Editing a minibinder for a Spongiibacter CULT domain

The target is a CULT domain-containing protein from Spongiibacter.

Target sequence: MSDTPVDPALSKWLETLDEGDEHYLYCQQCAAAITRENARQEINGQHRHRFINPAAVVYEVCCFASAPGVDISGEATREHSWFPAHSWQYAHCIDCASHLGWYFERDGQQAFFALIDARITSH

Starting binder sequence: QSIREQLREAFEEIAAVVRESFPDPELRREIITRLRRMQSRLSIEAVYEEGGGAEAALAALRALRSRPLAARLQ

Here is the predicted structure of the unmutated complex.
Amino acid sequence: MSDTPVDPALSKWLETLDEGDEHYLYCQQCAAAITRENARQEINGQHRHRFINPAAVVYEVCCFASAPGVDISGEATREHSWFPAHSWQYAHCIDCASHLGWYFERDGQQAFFALIDARITSH
Amino acid sequence: QSIREQLREAFEEIAAVVRESFPDPELRREIITRLRRMQSRLSIEAVYEEGGGAEAALAALRALRSRPLAARLQ
Repeated sequence: MSDTPVDPALSKWLETLDEGDEHYLYCQQCAAAITRENARQEINGQHRHRFINPAAVVYEVCCFASAPGVDISGEATREHSWFPAHSWQYAHCIDCASHLGWYFERDGQQAFFALIDARITSH
Repeated sequence: QSIREQLREAFEEIAAVVRESFPDPELRREIITRLRRMQSRLSIEAVYEEGGGAEAALAALRALRSRPLAARLQ
């Protein structure tokens, strides 16, 4: 907000833009809403995991039960899976296609998303 | 026309009014960014809530269009 006196109608209008913002995480690249804070979950007792892919890239990921702002693509595979017996697919931002993480699933278990912490933001 | 497309169009209409209503370019960009985030949240809520909130999402965004004109005059 500006330091100048603000008309109450304008102030209320501006506040409306941010309603619910604190409940969401956004794509770092394009600001699309990706997931809700309350979708955070623990997998194997941990919400946050650190992994290395075959190209020696280190990822710090956070786990979520849902991520409606991603597009899941590619054939599911178990190759190099970080979670035992899970297959995975790439997850990209639905608006800008930035690679945000992976969708993991295993027969008889709830599927989940592992999203790259540095690529989603509360702002 | 899908709910996502309708919400995007409503956003663009309001964004046009914002560009004309706020002379400070930095403030305009901040407002448009917040508006885009709101439109994106509403789009997810409309889909995530199994279409139960589609009309409410559109109404919420469209109500902002009326308010920017009033805010400009004040």

Nothing here is measured in a lab: every structure and every outcome is a computed prediction.

Round 1. Problem: Determine whether predicted binding rises after the binder edits R37→Y and I44→W.

Solution: No, it falls sharply. Both positions lie in helix 2, where R37 rests against target Y26 and H123, and I44 against target A33 and P68. The variant cannot be placed on the target with confidence. Lost charge or added bulk could be responsible, and the starting design remains the baseline.

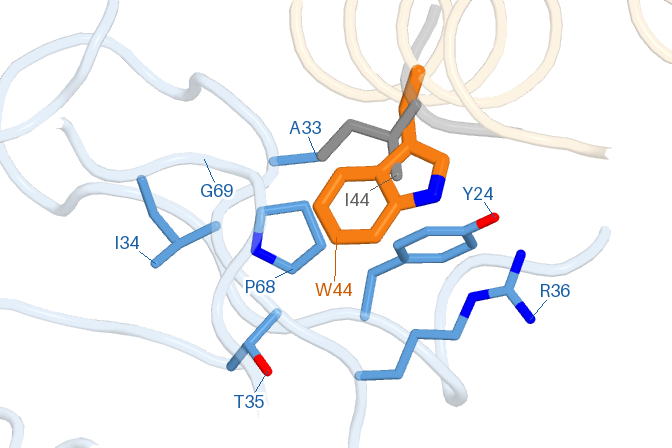
I44→W near target A33, R36 and P68, with the old side chain gray, the new one orange and target residues blue. Dashes in these pictures mark polar contacts in a single prediction; the text follows the consensus of the predictions, so the two can differ.

Round 2. Problem: How does R37→Y alone look for binding?

Solution: Poor; predicted binding deteriorates. The tyrosine keeps target Y26 and H123 and adds A31, while binder I31 loses target L14. A neutral ring seems an inadequate substitute for a flexible, positive arginine. The milder drop suggests that W44 adds to the damage in round 1.

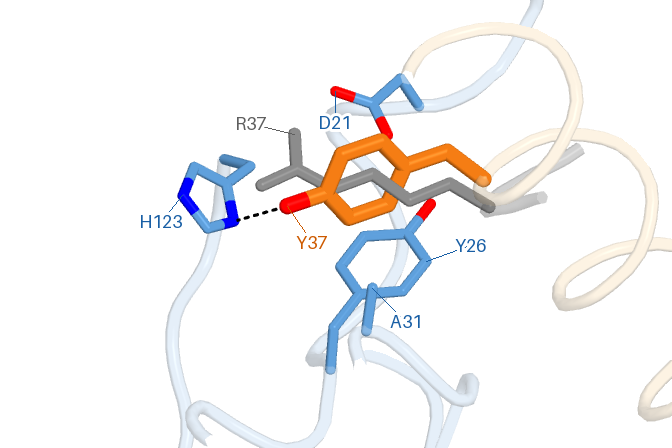
R37→Y among target D21, Y26, A31 and H123.

Round 3. Problem: Compare the S40→T variant with the baseline: which is predicted to bind more tightly?

Solution: The S40→T variant. Both residues sit against target A32 and A33 and hydrogen-bond to the A33 backbone, so their own contacts do not explain the gain. Nearby in helix 2, binder R36 and R37 now reach target A31, perhaps because the extra methyl group subtly adjusts the fit. T40 joins the baseline.

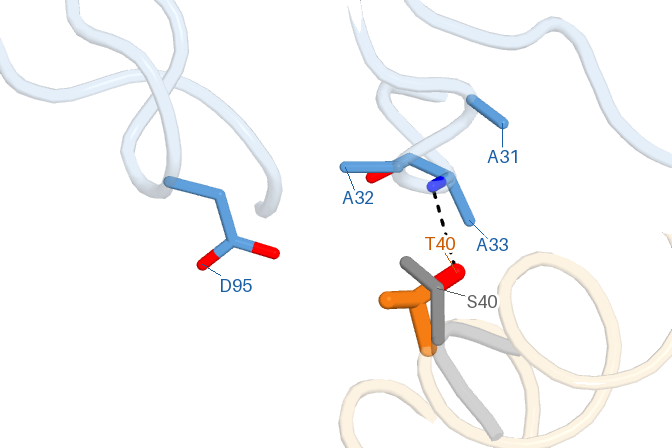
S40→T beside target A31, A32 and A33.

Round 4. Problem: Is the pair R36→M and R41→E harmful or helpful?

Solution: Very harmful, by prediction. No reliable complex emerges. In the baseline, binder R36 forms a salt bridge with target D95. Binder R41 forms one with target D21, hydrogen-bonds to Y26 and the backbones of L17 and E19, and lies against G20 and Y24. Glutamate would probably be repelled by this acidic patch, although methionine also forfeits a salt bridge and may share the blame.

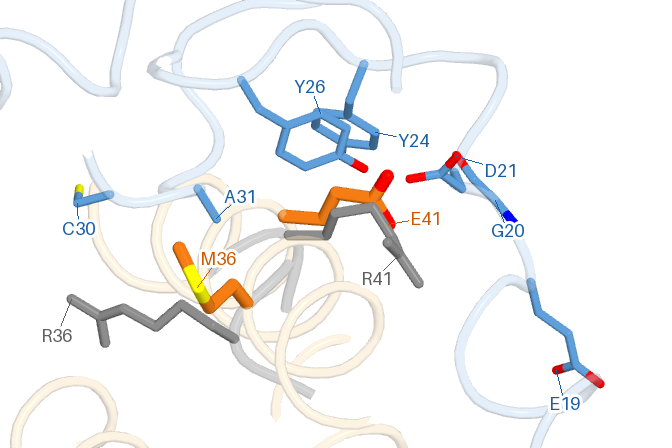
R41→E and R36→M laid onto the earlier design's pose, near target E19, D21, Y26 and A31.

Round 5. Problem: Is predicted binding preserved in the variant with Y48→E and L64→Q?

Solution: Preserved and improved. In helix 2, position 48 trades contact with target P68 for a salt bridge with target R36. In helix 3, L64 touches target W13, T16 and L17, with a backbone hydrogen bond to W13; glutamine lets go of T16 but still hydrogen-bonds to W13 and meets L17. Among other shifts, binder R37 gains a salt bridge with target D21. Better charge pairing may explain the gain, but neither edit is tested alone. Both carry forward.

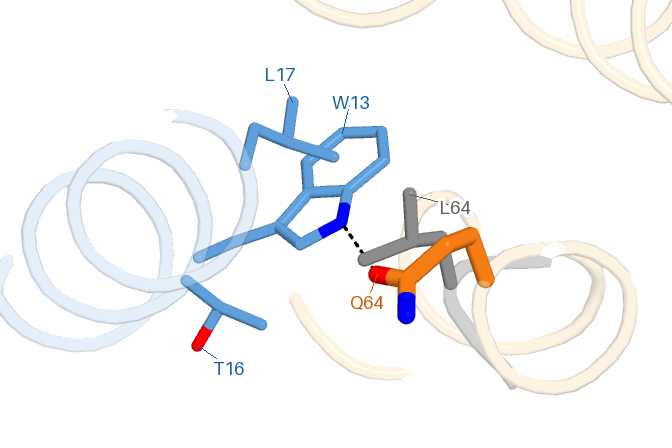
L64→Q beside target W13, T16 and L17.

Round 6. Problem: Determine whether predicted binding rises after E26→Y and I44→H.

Solution: No, it falls. Binder E26 only grazes target M1, and tyrosine finds no lasting partner. H44 keeps target A33 and P68 and adds a hydrogen bond to the A33 backbone. That nonpolar patch may prefer isoleucine to a polar ring, though the edit at 26 could also matter.

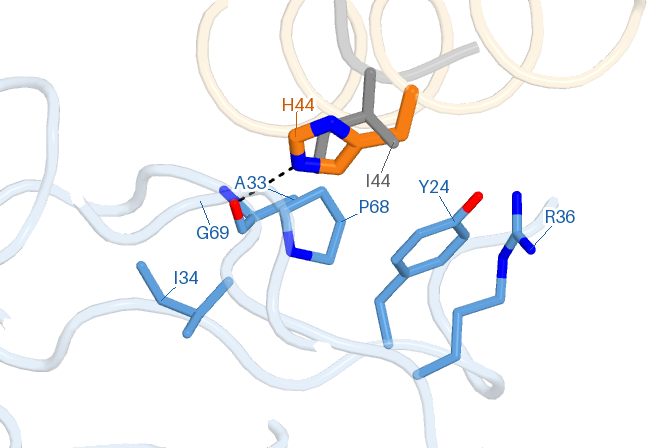
I44→H near target Y24, A33 and P68.

Round 7. Problem: How does F22→A look for binding?

Solution: Unremarkable, with predicted binding about unchanged. F22, in a binder loop, leans on target L10 and W13, and alanine holds on to neither. Even a large hydrophobic contact can apparently be dispensable. The baseline keeps F22.

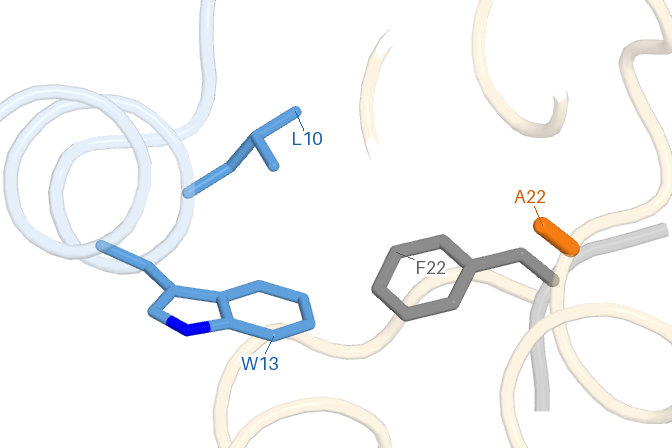
F22→A beside target L10 and W13.

Round 8. Problem: Compare the I31→V variant with the baseline: which is expected to bind more tightly?

Solution: Neither; they look equivalent. Valine is one carbon smaller, yet it still reaches target W13 from helix 2. Either branched hydrophobic residue seems sufficient, and I31 stays.

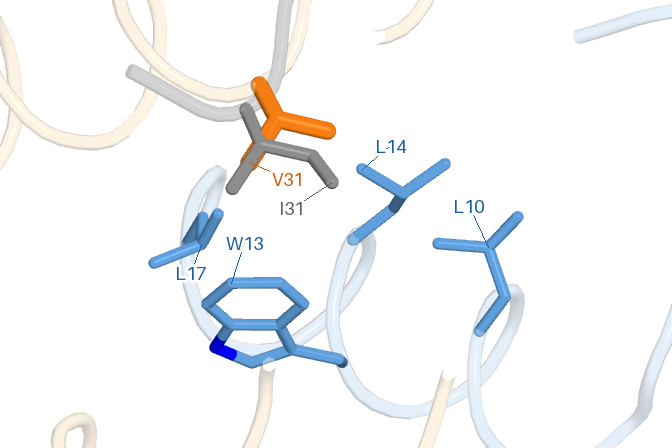
I31→V near target L10, W13, L14 and L17.

Round 9. Problem: Is R41→F harmful or helpful?

Solution: Severely harmful, according to the prediction, which no longer settles on a bound arrangement. Phenylalanine might lie against target Y24 and Y26, but it cannot replace the salt bridge to D21 or the hydrogen bonds to L17, E19 and Y26. This single edit points to R41's polar network as an anchor of the interface.

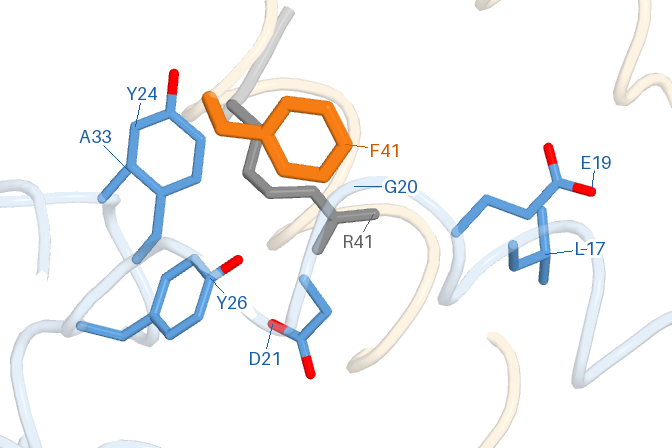
R41→F among target L17, E19, D21, Y24 and Y26.

Round 10. Problem: Is predicted binding preserved with P68→A and A71→F in the binder?

Solution: Yes, and it improves. Both edits are in helix 3. Position 68 touches target W13 before and after. A71 merely brushes target D7, A9 and L10, whereas phenylalanine nestles against A9, L10 and W13. The ring plausibly covers exposed hydrophobic surface, and removing proline may steady the helix. Their contributions cannot be separated, and both enter the baseline.

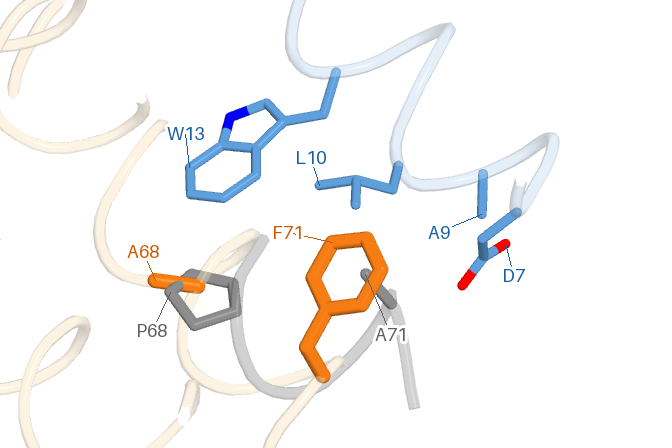
A71→F and P68→A beside target D7, A9, L10 and W13.

Round 11. Problem: Determine whether predicted binding rises after L35→P and R41→F.

Solution: No, it collapses, leaving no dependable placement. Binder L35 normally contacts target L17, and a proline there could distort helix 2. However, R41→F causes such a failure by itself in round 9, so this says little about position 35.

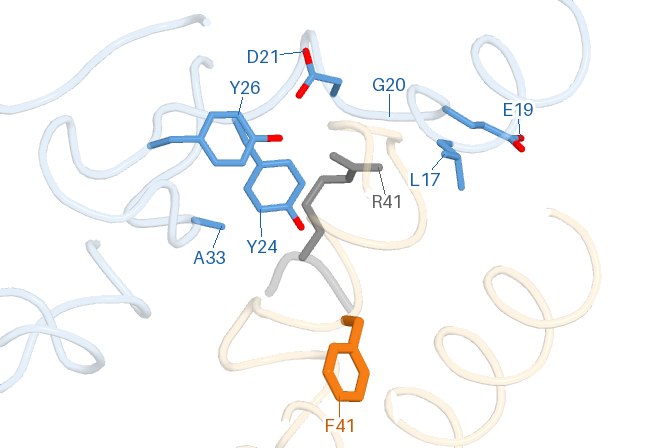
R41→F laid onto the earlier design's pose, near target L17, D21, Y24 and Y26.

Round 12. Problem: How does R37→S together with R41→F look for binding?

Solution: Very poor; predicted binding deteriorates steeply. Baseline R37 pairs with target D21, lies against Y26 and H123, and hydrogen-bonds to the H123 backbone. Serine only skims target Y24, and F41 hardly reaches E19 and Y24. Binder R34 and R36 also lose their salt bridges to target D18 and D95. A few new contacts from binder R34 and T40 apparently cannot offset the loss of so many charge pairs.

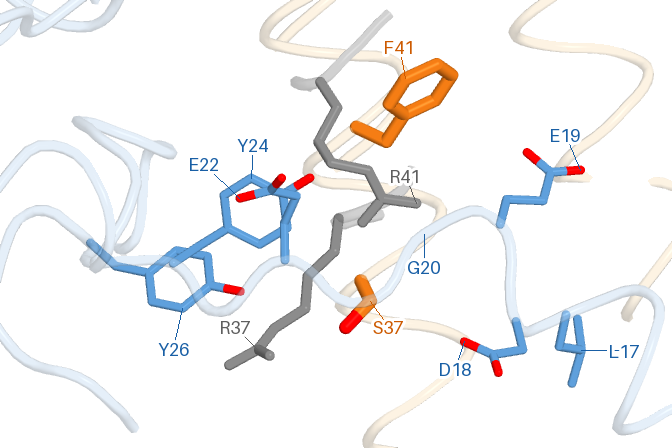
R41→F and R37→S near target E19, Y24 and Y26.

Round 13. Problem: Compare the variant carrying L35→F and R37→F with the baseline: which is predicted to bind more tightly?

Solution: The baseline, by a wide margin. The binder shifts on the target. F35 adds target W13 to its contact with L17, while F37 abandons target D21, Y26 and H123 for Y24, A33, T35, R36 and P68. The salt bridges to target D18 and D95 disappear too. Either ring could drive the move, but the new packing seems a poor exchange for the charged contacts.

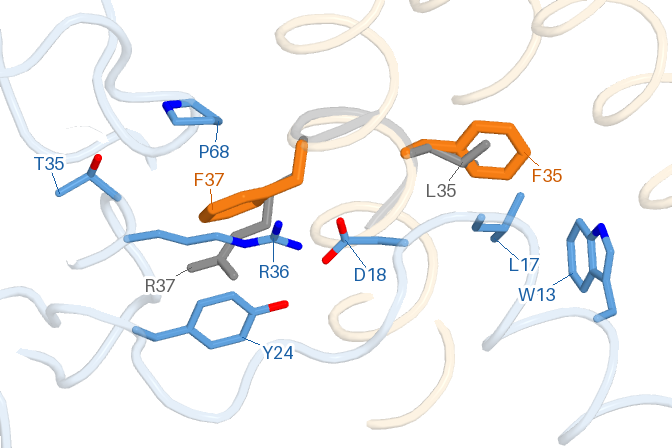
R37→F and L35→F, with the old binder laid onto the new pose, near target W13, L17, Y24 and P68.

Round 14. Problem: Is R34→N harmful or helpful?

Solution: Harmful, as modelled. From helix 2, R34 stretches along target L14, L17 and D18 and forms a salt bridge with D18. The shorter, neutral asparagine retains only L17, suggesting that reach, charge or both matter here.

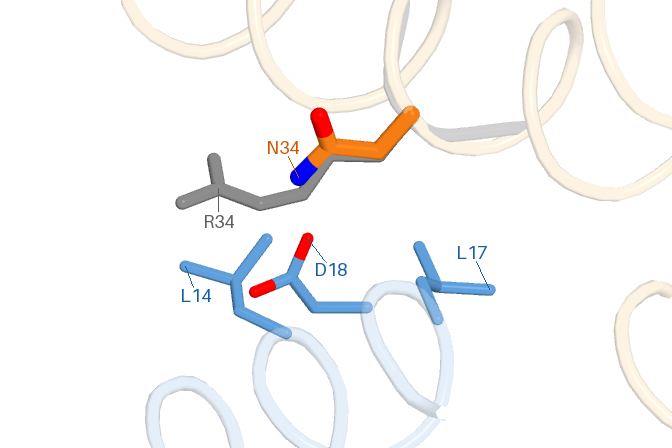
R34→N beside target L14, L17 and D18.

Round 15. Problem: Is predicted binding preserved in the variant with R34→N and R37→E?

Solution: No, it is greatly reduced, and no credible complex forms. The drop exceeds that of R34→N alone, which implicates E37. On top of the lost pairing with target D18, it would put a negative charge where arginine pairs with target D21.

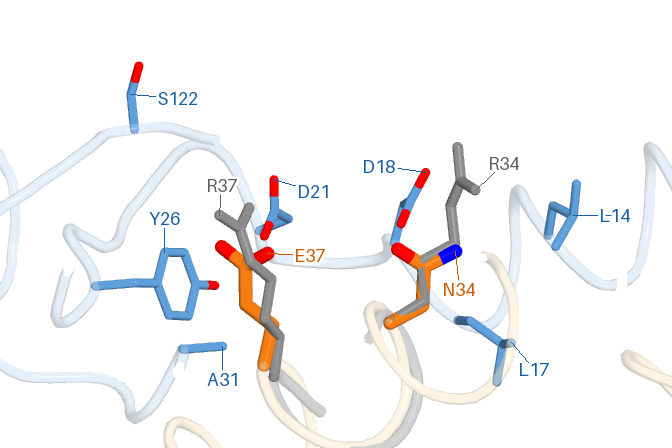
R37→E and R34→N laid onto the earlier design's pose, near target L14, D18, D21 and Y26.

Round 16. Problem: Determine whether predicted binding rises after R8→K and R36→W in the binder.

Solution: No, it stays about flat. In helix 1, lysine keeps R8's salt bridge with target D95. W36 gives up its own bridge to D95, but lies against target A31, A32 and D95 and hydrogen-bonds to the C30 backbone. Binder R37 loses its bridge to target D21, and R41 its contact with G20. Gains and losses may cancel, and neither edit is kept.

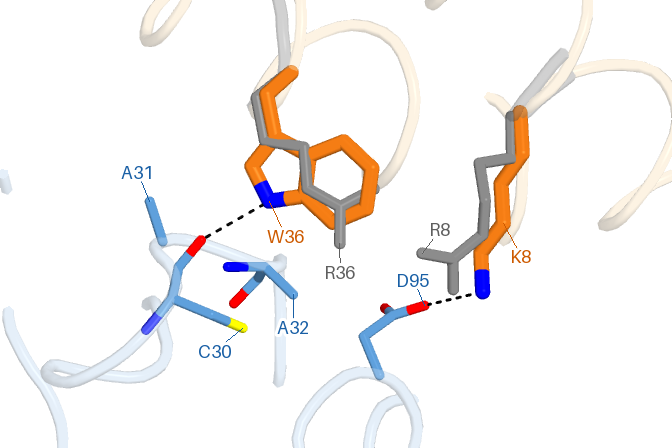
R36→W and R8→K near target C30, A31, A32 and D95.

Round 17. Problem: How does T40→S look for binding?

Solution: Neutral, with little predicted change. Serine keeps the contacts with target A32 and A33, including the backbone hydrogen bond. Threonine's advantage in round 3 may therefore depend on the rest of the design, and the small size and hydroxyl they share may matter more than the methyl. T40 stays.

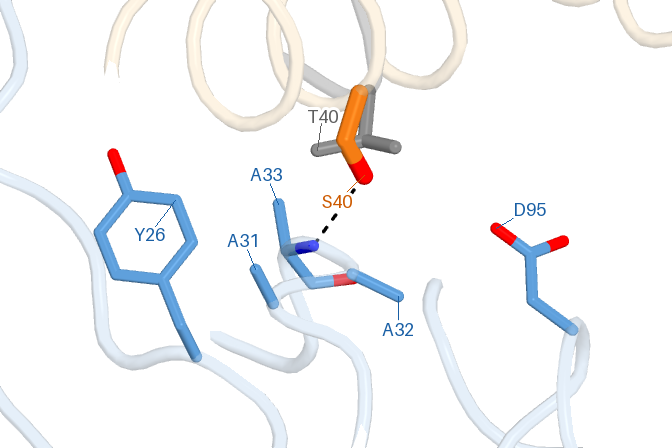
T40→S beside target A31, A32 and A33.

Round 18. Problem: Compare the variant carrying T40→N and A68→Y with the baseline: which is expected to bind more tightly?

Solution: The baseline, by far. N40 still touches target A32 and A33, but its hydrogen bond moves from the backbone of A33 to that of A31. Y68 keeps contact with target W13, while binder F22 and F71 both lose it. The tyrosine may crowd its neighbors off W13, or asparagine may fit its site badly; the pair leaves this open.

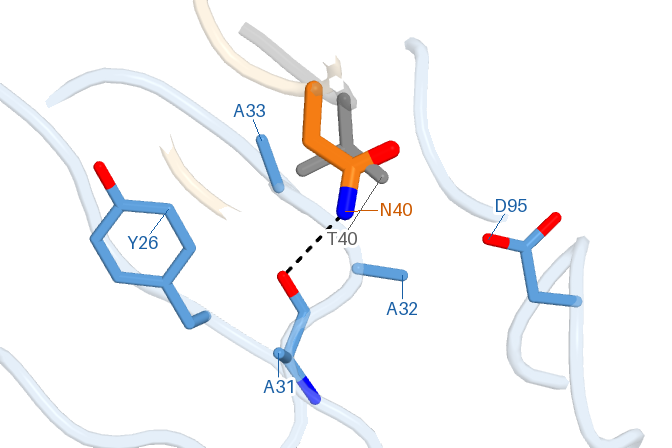
T40→N near target A31, A32 and A33.

The best design overall is the baseline from round 10, which carries S40→T, Y48→E, L64→Q, P68→A and A71→F. It is predicted to bind far better than the starting design, with a confidently modelled interface.

Final binder sequence: QSIREQLREAFEEIAAVVRESFPDPELRREIITRLRRMQTRLSIEAVEEEGGGAEAALAALRAQRSRALAFRLQ

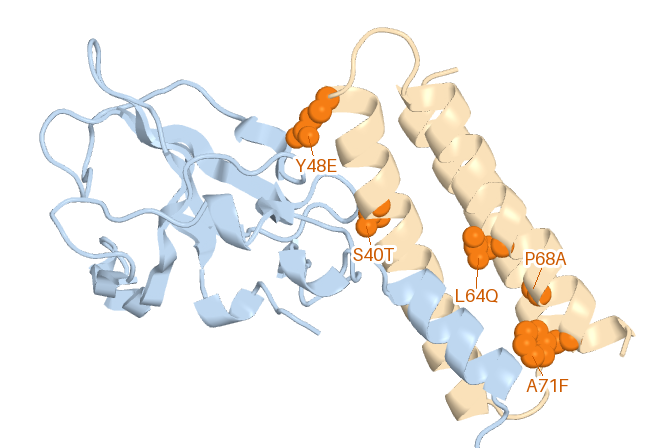
The whole final complex, with the target pale blue, the binder pale orange and the side chains that differ from the start as orange spheres.

The predictions favor a binder whose helix 2 presents arginines to the target's acidic stretch from D18 to D21. Binder R41 matters most, combining a salt bridge to target D21 with hydrogen bonds to Y26 and the backbone. Binder R37, facing target D21, Y26 and H123, and R34, facing D18, support it. Beside them, the predictions favor a small hydroxyl residue at binder position 40 for the target A33 backbone, and isoleucine at 44 against target A33 and P68.

They also favor hydrophobic cover for target A9, L10 and W13, supplied by binder F71 with a small A68, and a binder E48 facing target R36 together with Q64 beside W13, though each pair has support only as a pair. Binder positions 22 and 31 tolerate smaller side chains, and 8 and 36 appear to allow some freedom around target D95.

The predictions argue against aromatic or acidic residues at binder positions 37 and 41, and against a short, neutral one at 34. Less certainly, they disfavor rings at 44, and asparagine at 40 combined with tyrosine at 68.